Engineer: The target is the delta subunit of DNA polymerase III from Rhodobacterales, part of the machinery that loads the sliding clamp onto DNA; this sequence may be just one domain of it. The binder is an antibody Fv, a VH paired with a VL.

Target sequence: MKDILNQLQDLRRPRLLIRAARHGVDNYRRERDLPRHIKSGALPRSGASLFKLMEIEAMENARRLGGEAEYNLVAHVDVLIAILGEARILRASRHEAGQIT

Starting design: VH: QVQLVQSGAEVKKPGASVKLSCKASGFNFLKSDISWVRQAPGQGLEWMGEIIIEFGIINYAQKFQGRVTITADTSTSTAYMELSSLRSEDTAVYYCARDAPPAPTPPSYNDYDHFASWGQGTLVTVSS VL: DIQMTQSPSSLSASVGDKVTITCHASQGINKNLAWYQQKPGKAPKPLIYAASNLQSGVPSRFSGGGSGADYTLTISSLQPEDFATYYCQQLLSTPLTFGQGTKVEIK

Predicted starting complex, target first:
């Protein structure tokens, strides 16, 4: 199984969605925003949160590809914002520890 | 000063692979998007793919899906593009380009993407 | 995919002429459009971003306009150094397609 940041590298999504998420990521606040997606008493560390967020995002992307009535563009962008936000936090913590090349 | 310096010309036989490099300087490589664009002799510009470096997110043009691999190494500020199963019609000049305003200019609300900086190009010749 | 069609494919004009090149997208692109100049043997050079914003260092005789699916590049008074091929590019969605190019020749 690939490391979670390596799994993010395999993400294939329309440019408009990724650009929308990148626009929102600078305003991401994990204490405010992450609970909308992960319903647990304590917020997980960014590695664990990324794993769950990518699962949630994959389900929404499948709804988009299937043309399903349940697909919600705003919710899809919102979970992508959280993914990019948690990835930034995780990369920063690994860089400080000397683990990122 | 913003620079994208590409690796040198390559001559390849059909069926081989080529891996080109694009060394960046003068801007924040981590926060940048790098695209690869090719131009066959006497032809127009053809976008091949991009990498959103901070997140490692990659998009390929469908025409090249399965044959192209784009990567980046943040420790050396270098982007790479590998094209496999080469054919004579892959003979072209290959460019890397930065998708952002030129550094050190701060972005504005109305900044849309454009290829603000280009490498000098790398000629790849595939002889049949 | 968004197709970009430039018109004309080539033109000949005299120094001092006003030149207009058009670019039609197969769908609206909300001003996510750039123009580039390319001279033989050189990499493309950015001219215009966001449909109408002049890149730093580009002469003021170059201007861009348009909206929706239809855009223009205008050279108000053609100079000998403007001999080149001009490309539009949409940057709304991948693949980030280019127009086929417009070759401008000086008489």
């Amino acid at each position: 199984m690939k490391d979670i940041l390596n799994q993010l590298q395999d993400l294939r999504r329309p440019r408009l969605l990724i650009r929308a998420a990148r626009h929102g990521v600078d305003n991401y606040r994990r204490e405010r925003d992450l609970p909308r997606h992960i319903k647990s008493g304590a917020l997980p560390r960014s590695g664990a949160s990324l794993f769950k967020l990518m699962e949630i995002e994959a389900m929404e992307n499948a709804r988009r590809l299937g043309g399903e009535a349940e697909y919600n563009l705003v919710a899809h962008v919102d979970v992508l914002i959280a993914i990019l936000g948690e990835a930034r936090i995780l990369r920063a913590s690994r860089h400080e520890a000397g683990q990122i090349t | 000063q913003v620079q994208l310096v590409q690796s040198g010309a390559e001559v390849k036989k059909p069926g081989a692979s080529v891996k080109l490099s694009c060394k960046a300087s003068g801007f924040n490589f981590l926060k940048s998007d790098i695209s690869w664009v090719r131009q066959a002799p006497g032809q127009g510009l053809e976008w091949m793919g991009e990498i959103i470096i901070e997140f490692g997110i990659i998009n390929y043009a469908q025409k090249f899906q399965g044959r192209v691999t784009i990567t980046a190494d943040t420790s050396t500020s270098t982007a790479y593009m590998e094209l496999s199963s080469l054919r004579s019609e892959d003979t072209a000049v290959y460019y890397c380009a930065r998708d952002a305003p030129p550094a050190p200019t701060p972005p504005s609300y109305n900044d849309y993407d454009h290829f603000a900086s280009w490498g000098q190009g790398t000629l790849v010749t595939v002889s049949s | 995919d968004i197709q970009m069609t430039q018109s004309p494919s080539s033109l000949s004009a005299s120094v001092g002429d006003k030149v207009t090149i058009t670019c039609h997208a197969s769908q609206g692109i909300n001003k996510n459009l750039a123009w580039y100049q390319q001279k033989p043997g050189k990499a493309p050079k950015p001219l215009i971003y966001a449909a109408s914003n002049l890149q730093s260092g580009v002469p003021s005789r170059f201007s861009g306009g348009g909206s929706g699916a239809d855009y223009t590049l205008t050279i108000s008074s053609l100079q000998p150094e403007d001999f080149a091929t001009y490309y539009c590019q949409q940057l709304l969605s991948t693949p980030l397609t280019f127009g086929q190019g417009t070759k401008v020749e000086i008489k």

What does the site look like?

Analyst: It is mostly helical and strongly positive. The target offers R12, R15, R19, R22, R88 and R91, with greasy patches between them at L8, I18, L84 and A87, and H23 at one edge. Residues are numbered straight along each chain, not by an antibody scheme. In the starting design, VH supplies acids: D33 pairs with R22, E50, D99 and D113 with R15, and E54 with R88. VH F55 rests on L84, while VL adds L91, T94 and L96 around R15. Every structure and every outcome here comes from computation, not from an experiment, and may be mistaken.

Engineer: First round, a single swap in CDR-H2: VH I57Y. Would you keep it or drop it?

Analyst: Drop it; predicted binding suffers badly. I57 is a compact, greasy side chain resting against the target's I18. With tyrosine there, the model no longer gives a trustworthy placement, so no new contacts can be read. A likely reason is size: the larger ring may not fit where isoleucine did. The starting design remains the working design.

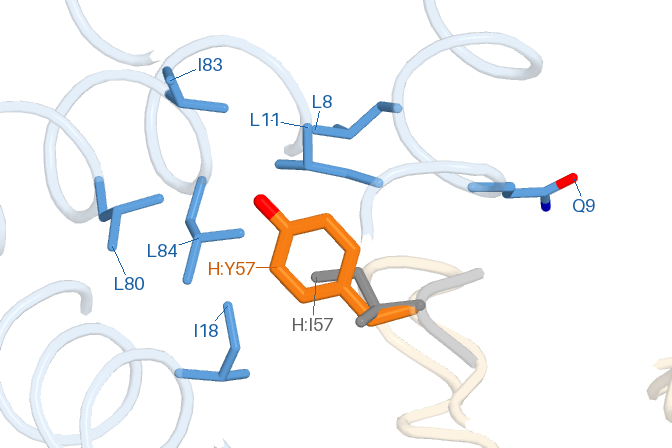
Close-up of VH I57Y near the target's L8, I18 and L84, with the old side chain in gray, the new one in orange and the target's residues in blue. Only one of the repeated predictions is pictured each time, with dashes for its possible hydrogen bonds; some don't hold up in repeat predictions, and the text doesn't count them.

Engineer: Next, three swaps from the same working design: VH E54W/G56D and VL N32W. Do they weaken or strengthen binding to the target?

Analyst: They weaken it, by a wide margin in the predictions. E54, in CDR-H2, has a salt bridge to R88 and a backbone hydrogen bond to R91. G56 only grazes Q9 and R91, and VL N32, in CDR-L1, only grazes R19. The variant has no dependable pose. Tryptophan cannot replace the negative charge facing R88, which may be part of the problem, but the round can't separate the three swaps. The working design is unchanged.

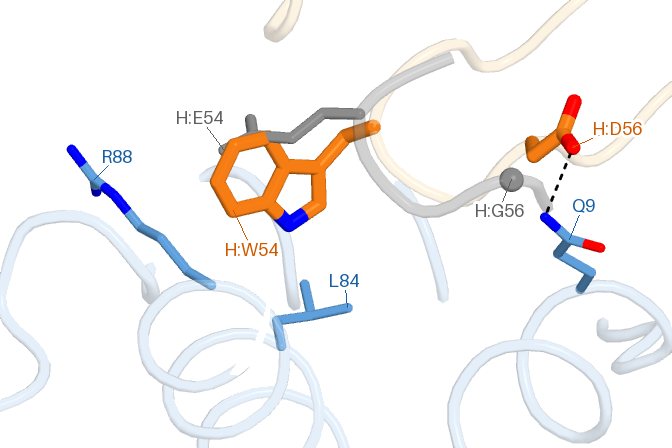
Close-up of VH E54W and G56D near the target's Q9, L84 and R88.

Engineer: Now VH F55R/I58Y and VL L92I. Is this variant likely to gain or lose affinity?

Analyst: Likely to lose a great deal of affinity, as modelled. F55 lies on L84 and its backbone bonds to R91; the backbone of I58 bonds to R12; VL L92, in CDR-L3, lightly touches R15 and R19. None of the replacements can be placed with confidence. F55R swaps a greasy ring for a positive charge in an arginine-rich area, so repulsion is a plausible contributor, though not an isolated one. Nothing is carried forward.

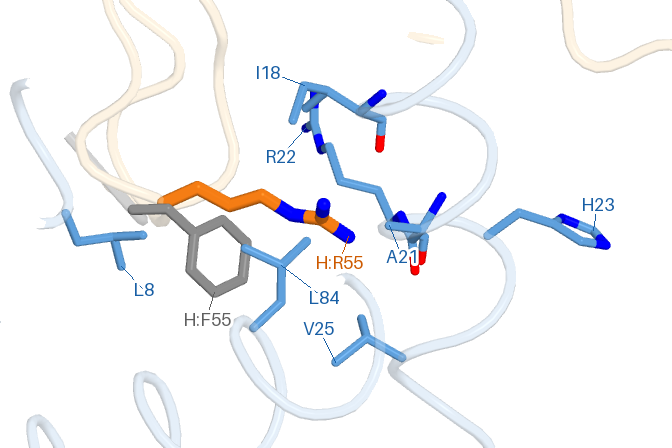
Close-up of VH F55R laid onto the earlier design's pose, near the target's L8, R22 and L84.

Engineer: Then VH A100P, in CDR-H3, with VL S93A, in CDR-L3. A gain or a loss for binding, in your view?

Analyst: Seemingly a gain, and a plain one by prediction. The contacts don't show why. VH position 100 has no lasting contact with the target before or after, and VL position 93 brushes R15 either way. Proline is stiffer than alanine, so a steadier loop is possible, but that is a guess, and the pair was never split. Both swaps join the working design.

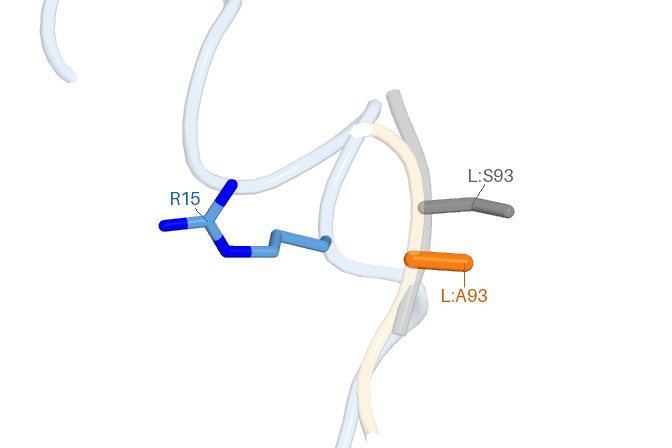
Close-up of VL S93A near the target's R15.

Engineer: From that design, VH E50D/F55R/D113G. Keep or drop?

Analyst: Drop it; predicted binding falls sharply. E50 and D113 both form salt bridges with R15, and F55 covers L84. The variant's pose can't be trusted. E50D keeps the charge on a shorter side chain, D113G removes a charge altogether, and F55R brings a positive one in. The last two run against a positive site, which may explain the drop, but the blame stays shared. The working design stands.

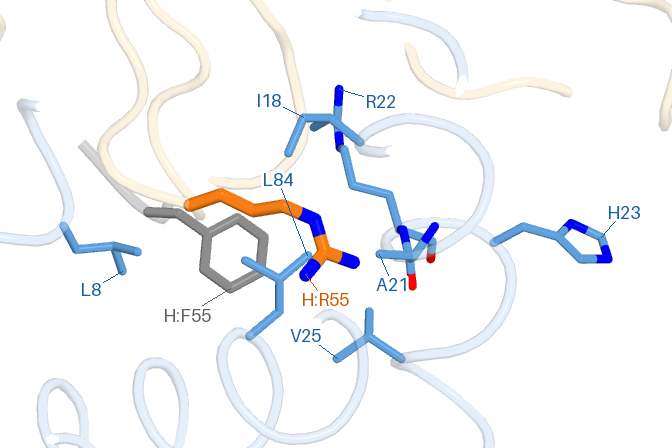
Close-up of VH F55R laid onto the earlier design's pose, near the target's L8, R22 and L84.

Engineer: VH Y112W/D113E with VL L96W: weaker or stronger?

Analyst: Weaker, and severely so in the predictions. Y112 has no steady contact with the target, D113 pairs with R15, and VL L96 lies against that same arginine. No reliable pose survives. D113E keeps the negative charge, so charge loss can't be the explanation; added bulk, above all from the two tryptophans, is a reasonable suspect. None of the three is kept.

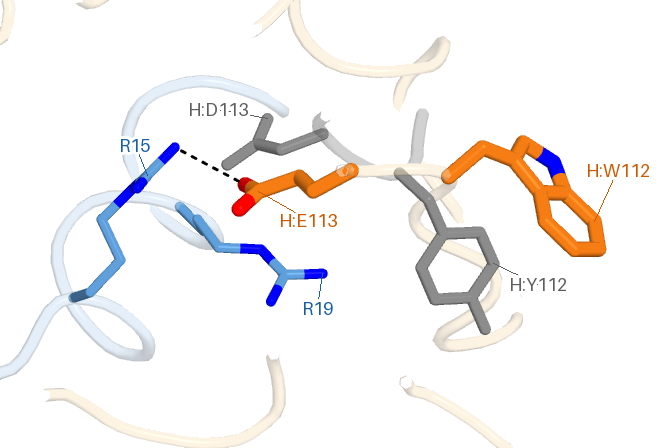
Close-up of VH D113E and Y112W near the target's R15 and R19.

Engineer: A single swap in CDR-H3, VH P107G. Likely to gain or lose affinity?

Analyst: Likely neither; computed affinity about holds. P107 rests on H23, and glycine, with no side chain to speak of, gives that contact up. Since the prediction hardly moves, this particular contact seems to contribute little. With no improvement, P107 stays in the working design.

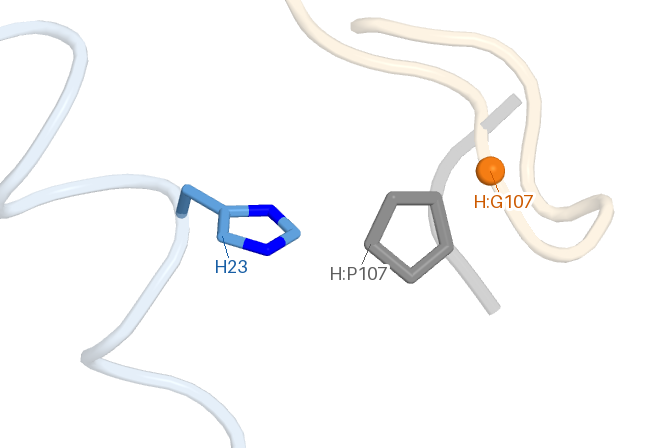
Close-up of VH P107G near the target's H23.

Engineer: VH E54A together with VL L96I. Gain or loss?

Analyst: Seemingly a loss, and a large one by prediction. E54 has its salt bridge to R88 and backbone bond to R91, and VL L96 covers R15. The variant can't be placed reliably. L96I trades one greasy side chain for another of similar size, whereas E54A deletes a charge, so E54A looks the likelier culprit, without proof. Both original residues stay.

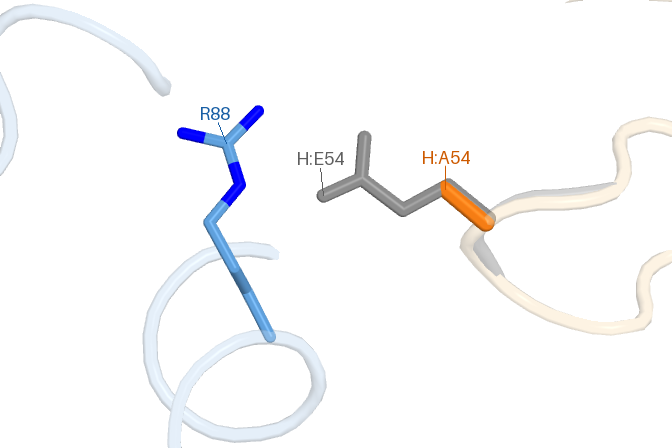
Close-up of VH E54A laid onto the earlier design's pose, near the target's R88.

Engineer: VL L92H, on its own in CDR-L3. Keep or drop?

Analyst: Keep it; binding improves plainly in the model. The direct contact barely differs, since leucine and histidine both just graze R15 and L16. The visible change is in VH, where P102 now rests on R22 and the backbone of A103 bonds to H23. Those added contacts may account for the gain, although how a VL swap brings them about isn't clear. L92H enters the working design.

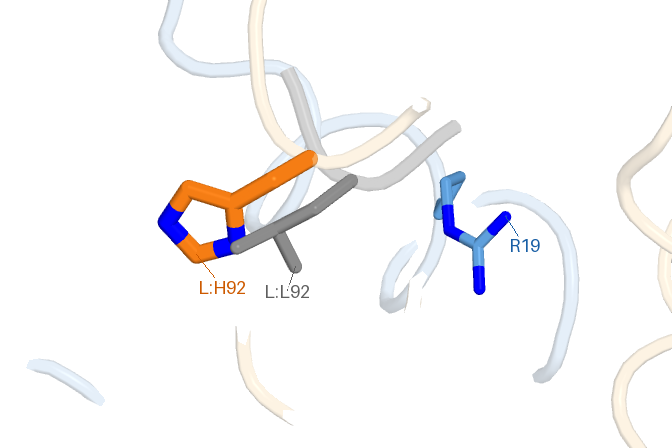
Close-up of VL L92H near the target's R19.

Engineer: Next, VH N59Q, at the end of CDR-H2, with VL L91Q. Does that weaken or strengthen binding?

Analyst: It weakens it, by a clear but not drastic predicted margin. N59 brushes L11 and R12; the longer glutamine brushes R13 and I18 instead. VL position 91 keeps its backbone hydrogen bond to R15 whichever side chain it carries. These small shifts don't really explain the result, and the two swaps can't be told apart. Both are left out.

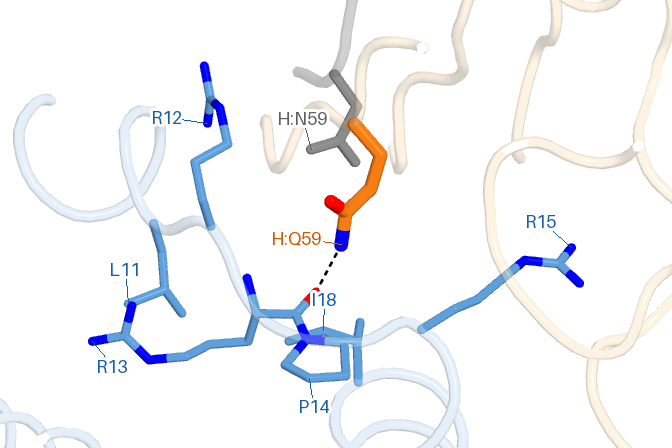
Close-up of VH N59Q near the target's L11, R12, R13 and I18.

Engineer: VH K31Y/F55Y/P102K, spread over all three heavy-chain loops. Likely to gain or lose affinity?

Analyst: Likely to lose much of it, the model suggests, even though some contacts look better. K31Y removes a positive charge that sits near R88, and Y55 reaches L8 and A87 as well as L84. But P102 had been resting on R22 and H23, and K102 places a positive charge beside R22. The A103 bond to H23 and D113's packing on R19 also vanish. Repulsion at position 102 is the likeliest cause, though not a proven one. All three swaps are set aside.

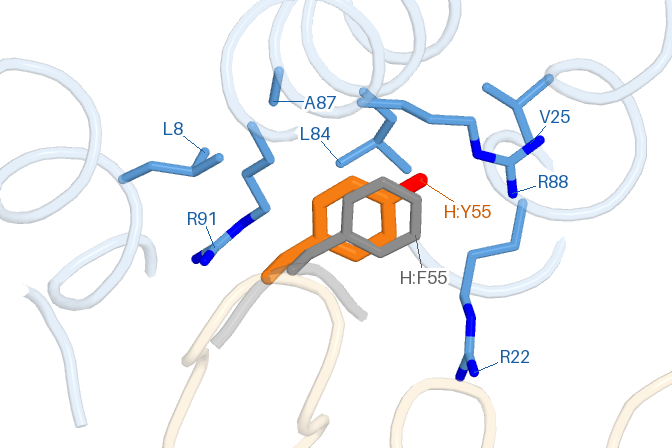
Close-up of VH F55Y near the target's L8, L84, A87 and R88.

Engineer: VH I58V/D111M/D113N. A gain or a loss?

Analyst: Seemingly a loss, and a heavy one as predicted. In the working design D111 pairs with R19, and D113 with both R15 and R19. M111 has no steady contact, and N113 retains only a hydrogen bond and packing on R19. V58 loses the backbone bond to R12, and the P102 and A103 contacts go too. Giving up two negative charges against arginines fits the result, but I58V can't be cleared. The acids stay.

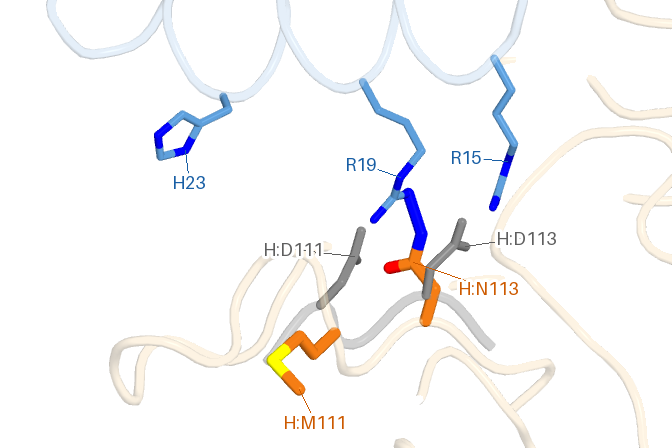
Close-up of VH D113N and D111M near the target's R15, R19 and H23.

Engineer: VH F55Y/I58T/Y109G. Keep or drop?

Analyst: Keep it; predicted binding is plainly better. Y55 spreads its contact from L84 to L8 and A87 as well. T58 keeps the backbone bond to R12 and adds a side-chain hydrogen bond to the same residue, which isoleucine can't make. Position 109 touches nothing steadily in either form. The wider aromatic contact and the extra bond probably help, but their shares are unknown. All three swaps go into the working design.

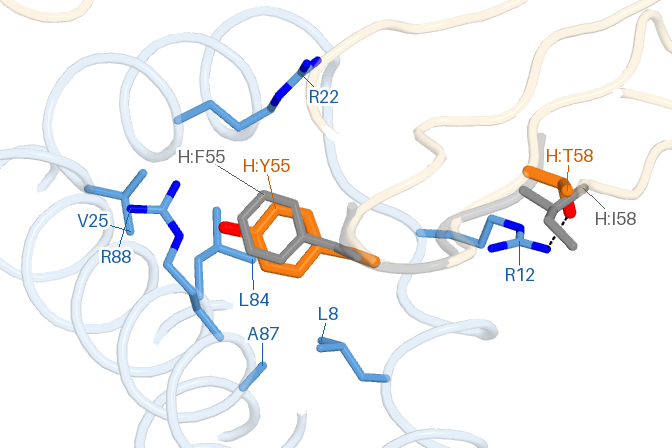
Close-up of VH F55Y and I58T near the target's L8, R12, L84 and A87.

Engineer: VH P102R/P106D with VL L91D: weaker or stronger?

Analyst: Weaker, by a large predicted margin. P102 rests on R19, R22 and H23, P106 on H23, and the backbone of VL L91 bonds to R15. The variant has no pose worth reading. P102R puts a positive charge among arginines, a likely source of trouble; the two new acids might be expected to suit this site, yet they don't rescue it. The working design keeps all three original residues.

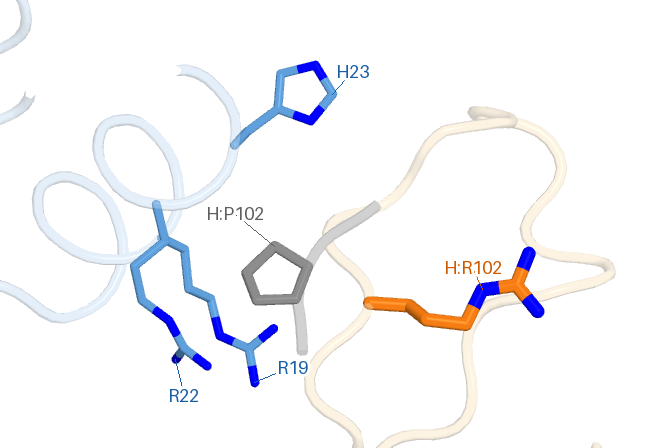
Close-up of VH P102R near the target's R19, R22 and H23.

Engineer: And VH S108G, in CDR-H3. Likely to gain or lose affinity?

Analyst: Likely neither; the forecast is essentially level. Serine has no steady contact with the target there, and neither does glycine, so there is little to win or lose. S108 stays.

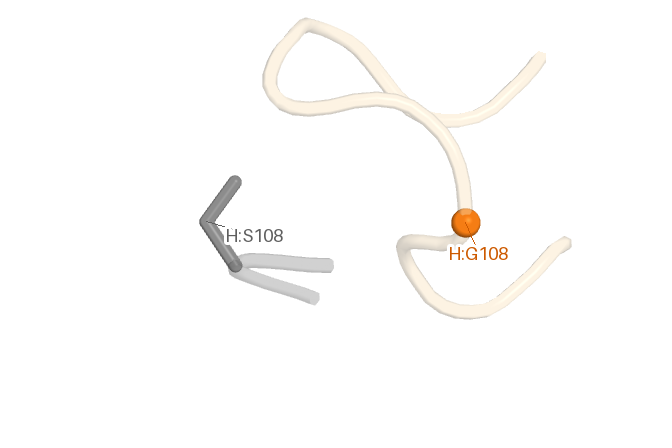
Close-up of VH S108G, with the old binder laid onto the new pose and no target residue close enough to be drawn.

Engineer: So which design is the overall best?

Analyst: The one carrying VH A100P/F55Y/I58T/Y109G and VL S93A/L92H. It is predicted to bind far better than the start, with a confidently modelled interface.

Final design: VH: QVQLVQSGAEVKKPGASVKLSCKASGFNFLKSDISWVRQAPGQGLEWMGEIIIEYGITNYAQKFQGRVTITADTSTSTAYMELSSLRSEDTAVYYCARDPPPAPTPPSGNDYDHFASWGQGTLVTVSS VL: DIQMTQSPSSLSASVGDKVTITCHASQGINKNLAWYQQKPGKAPKPLIYAASNLQSGVPSRFSGGGSGADYTLTISSLQPEDFATYYCQQLHATPLTFGQGTKVEIK

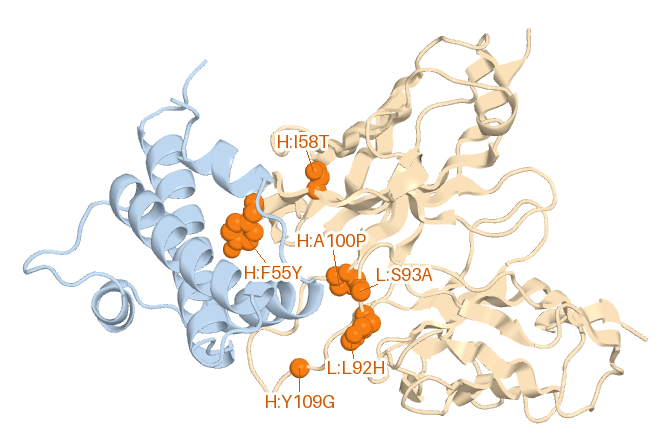
The whole final complex, with the target in pale blue, the binder in pale orange and the side chains that differ from the start as orange spheres.

Engineer: What does this target want from a binder?

Analyst: The predictions favor negative charge against its arginines. In VH, that means D33 for R22, E50 and D99 for R15, E54 for R88, D111 for R19, and D113 for R15 and R19. Swaps at 50, 54, 111 and 113 appear only in losing groups, so the case for each is suggestive, not settled; D33 and D99 were never varied. At 113 even glutamate sat in a losing group, so charge alone may not be enough.

Between the acids, the site favors well-sized greasy or aromatic contacts. VH 57 wants something compact like isoleucine; tyrosine there failed on its own, the clearest warning of all. VH 55 suits an aromatic ring: tyrosine reaches further than phenylalanine, though it appears in one losing group as well as a winning one, while arginine appears only in losses. Threonine looks good at VH 58, within a winning group.

VH 102 is best left as proline, since lysine and arginine both came with heavy losses. In VL, histidine at 92 helped by itself, and leucine at 91 and 96 is the safer choice, as every group that changed either one lost. VH 107 and 108 tolerate glycine, so they offer some freedom. Above all, avoid adding positive charge to this already positive surface, and avoid trading away its acidic partners.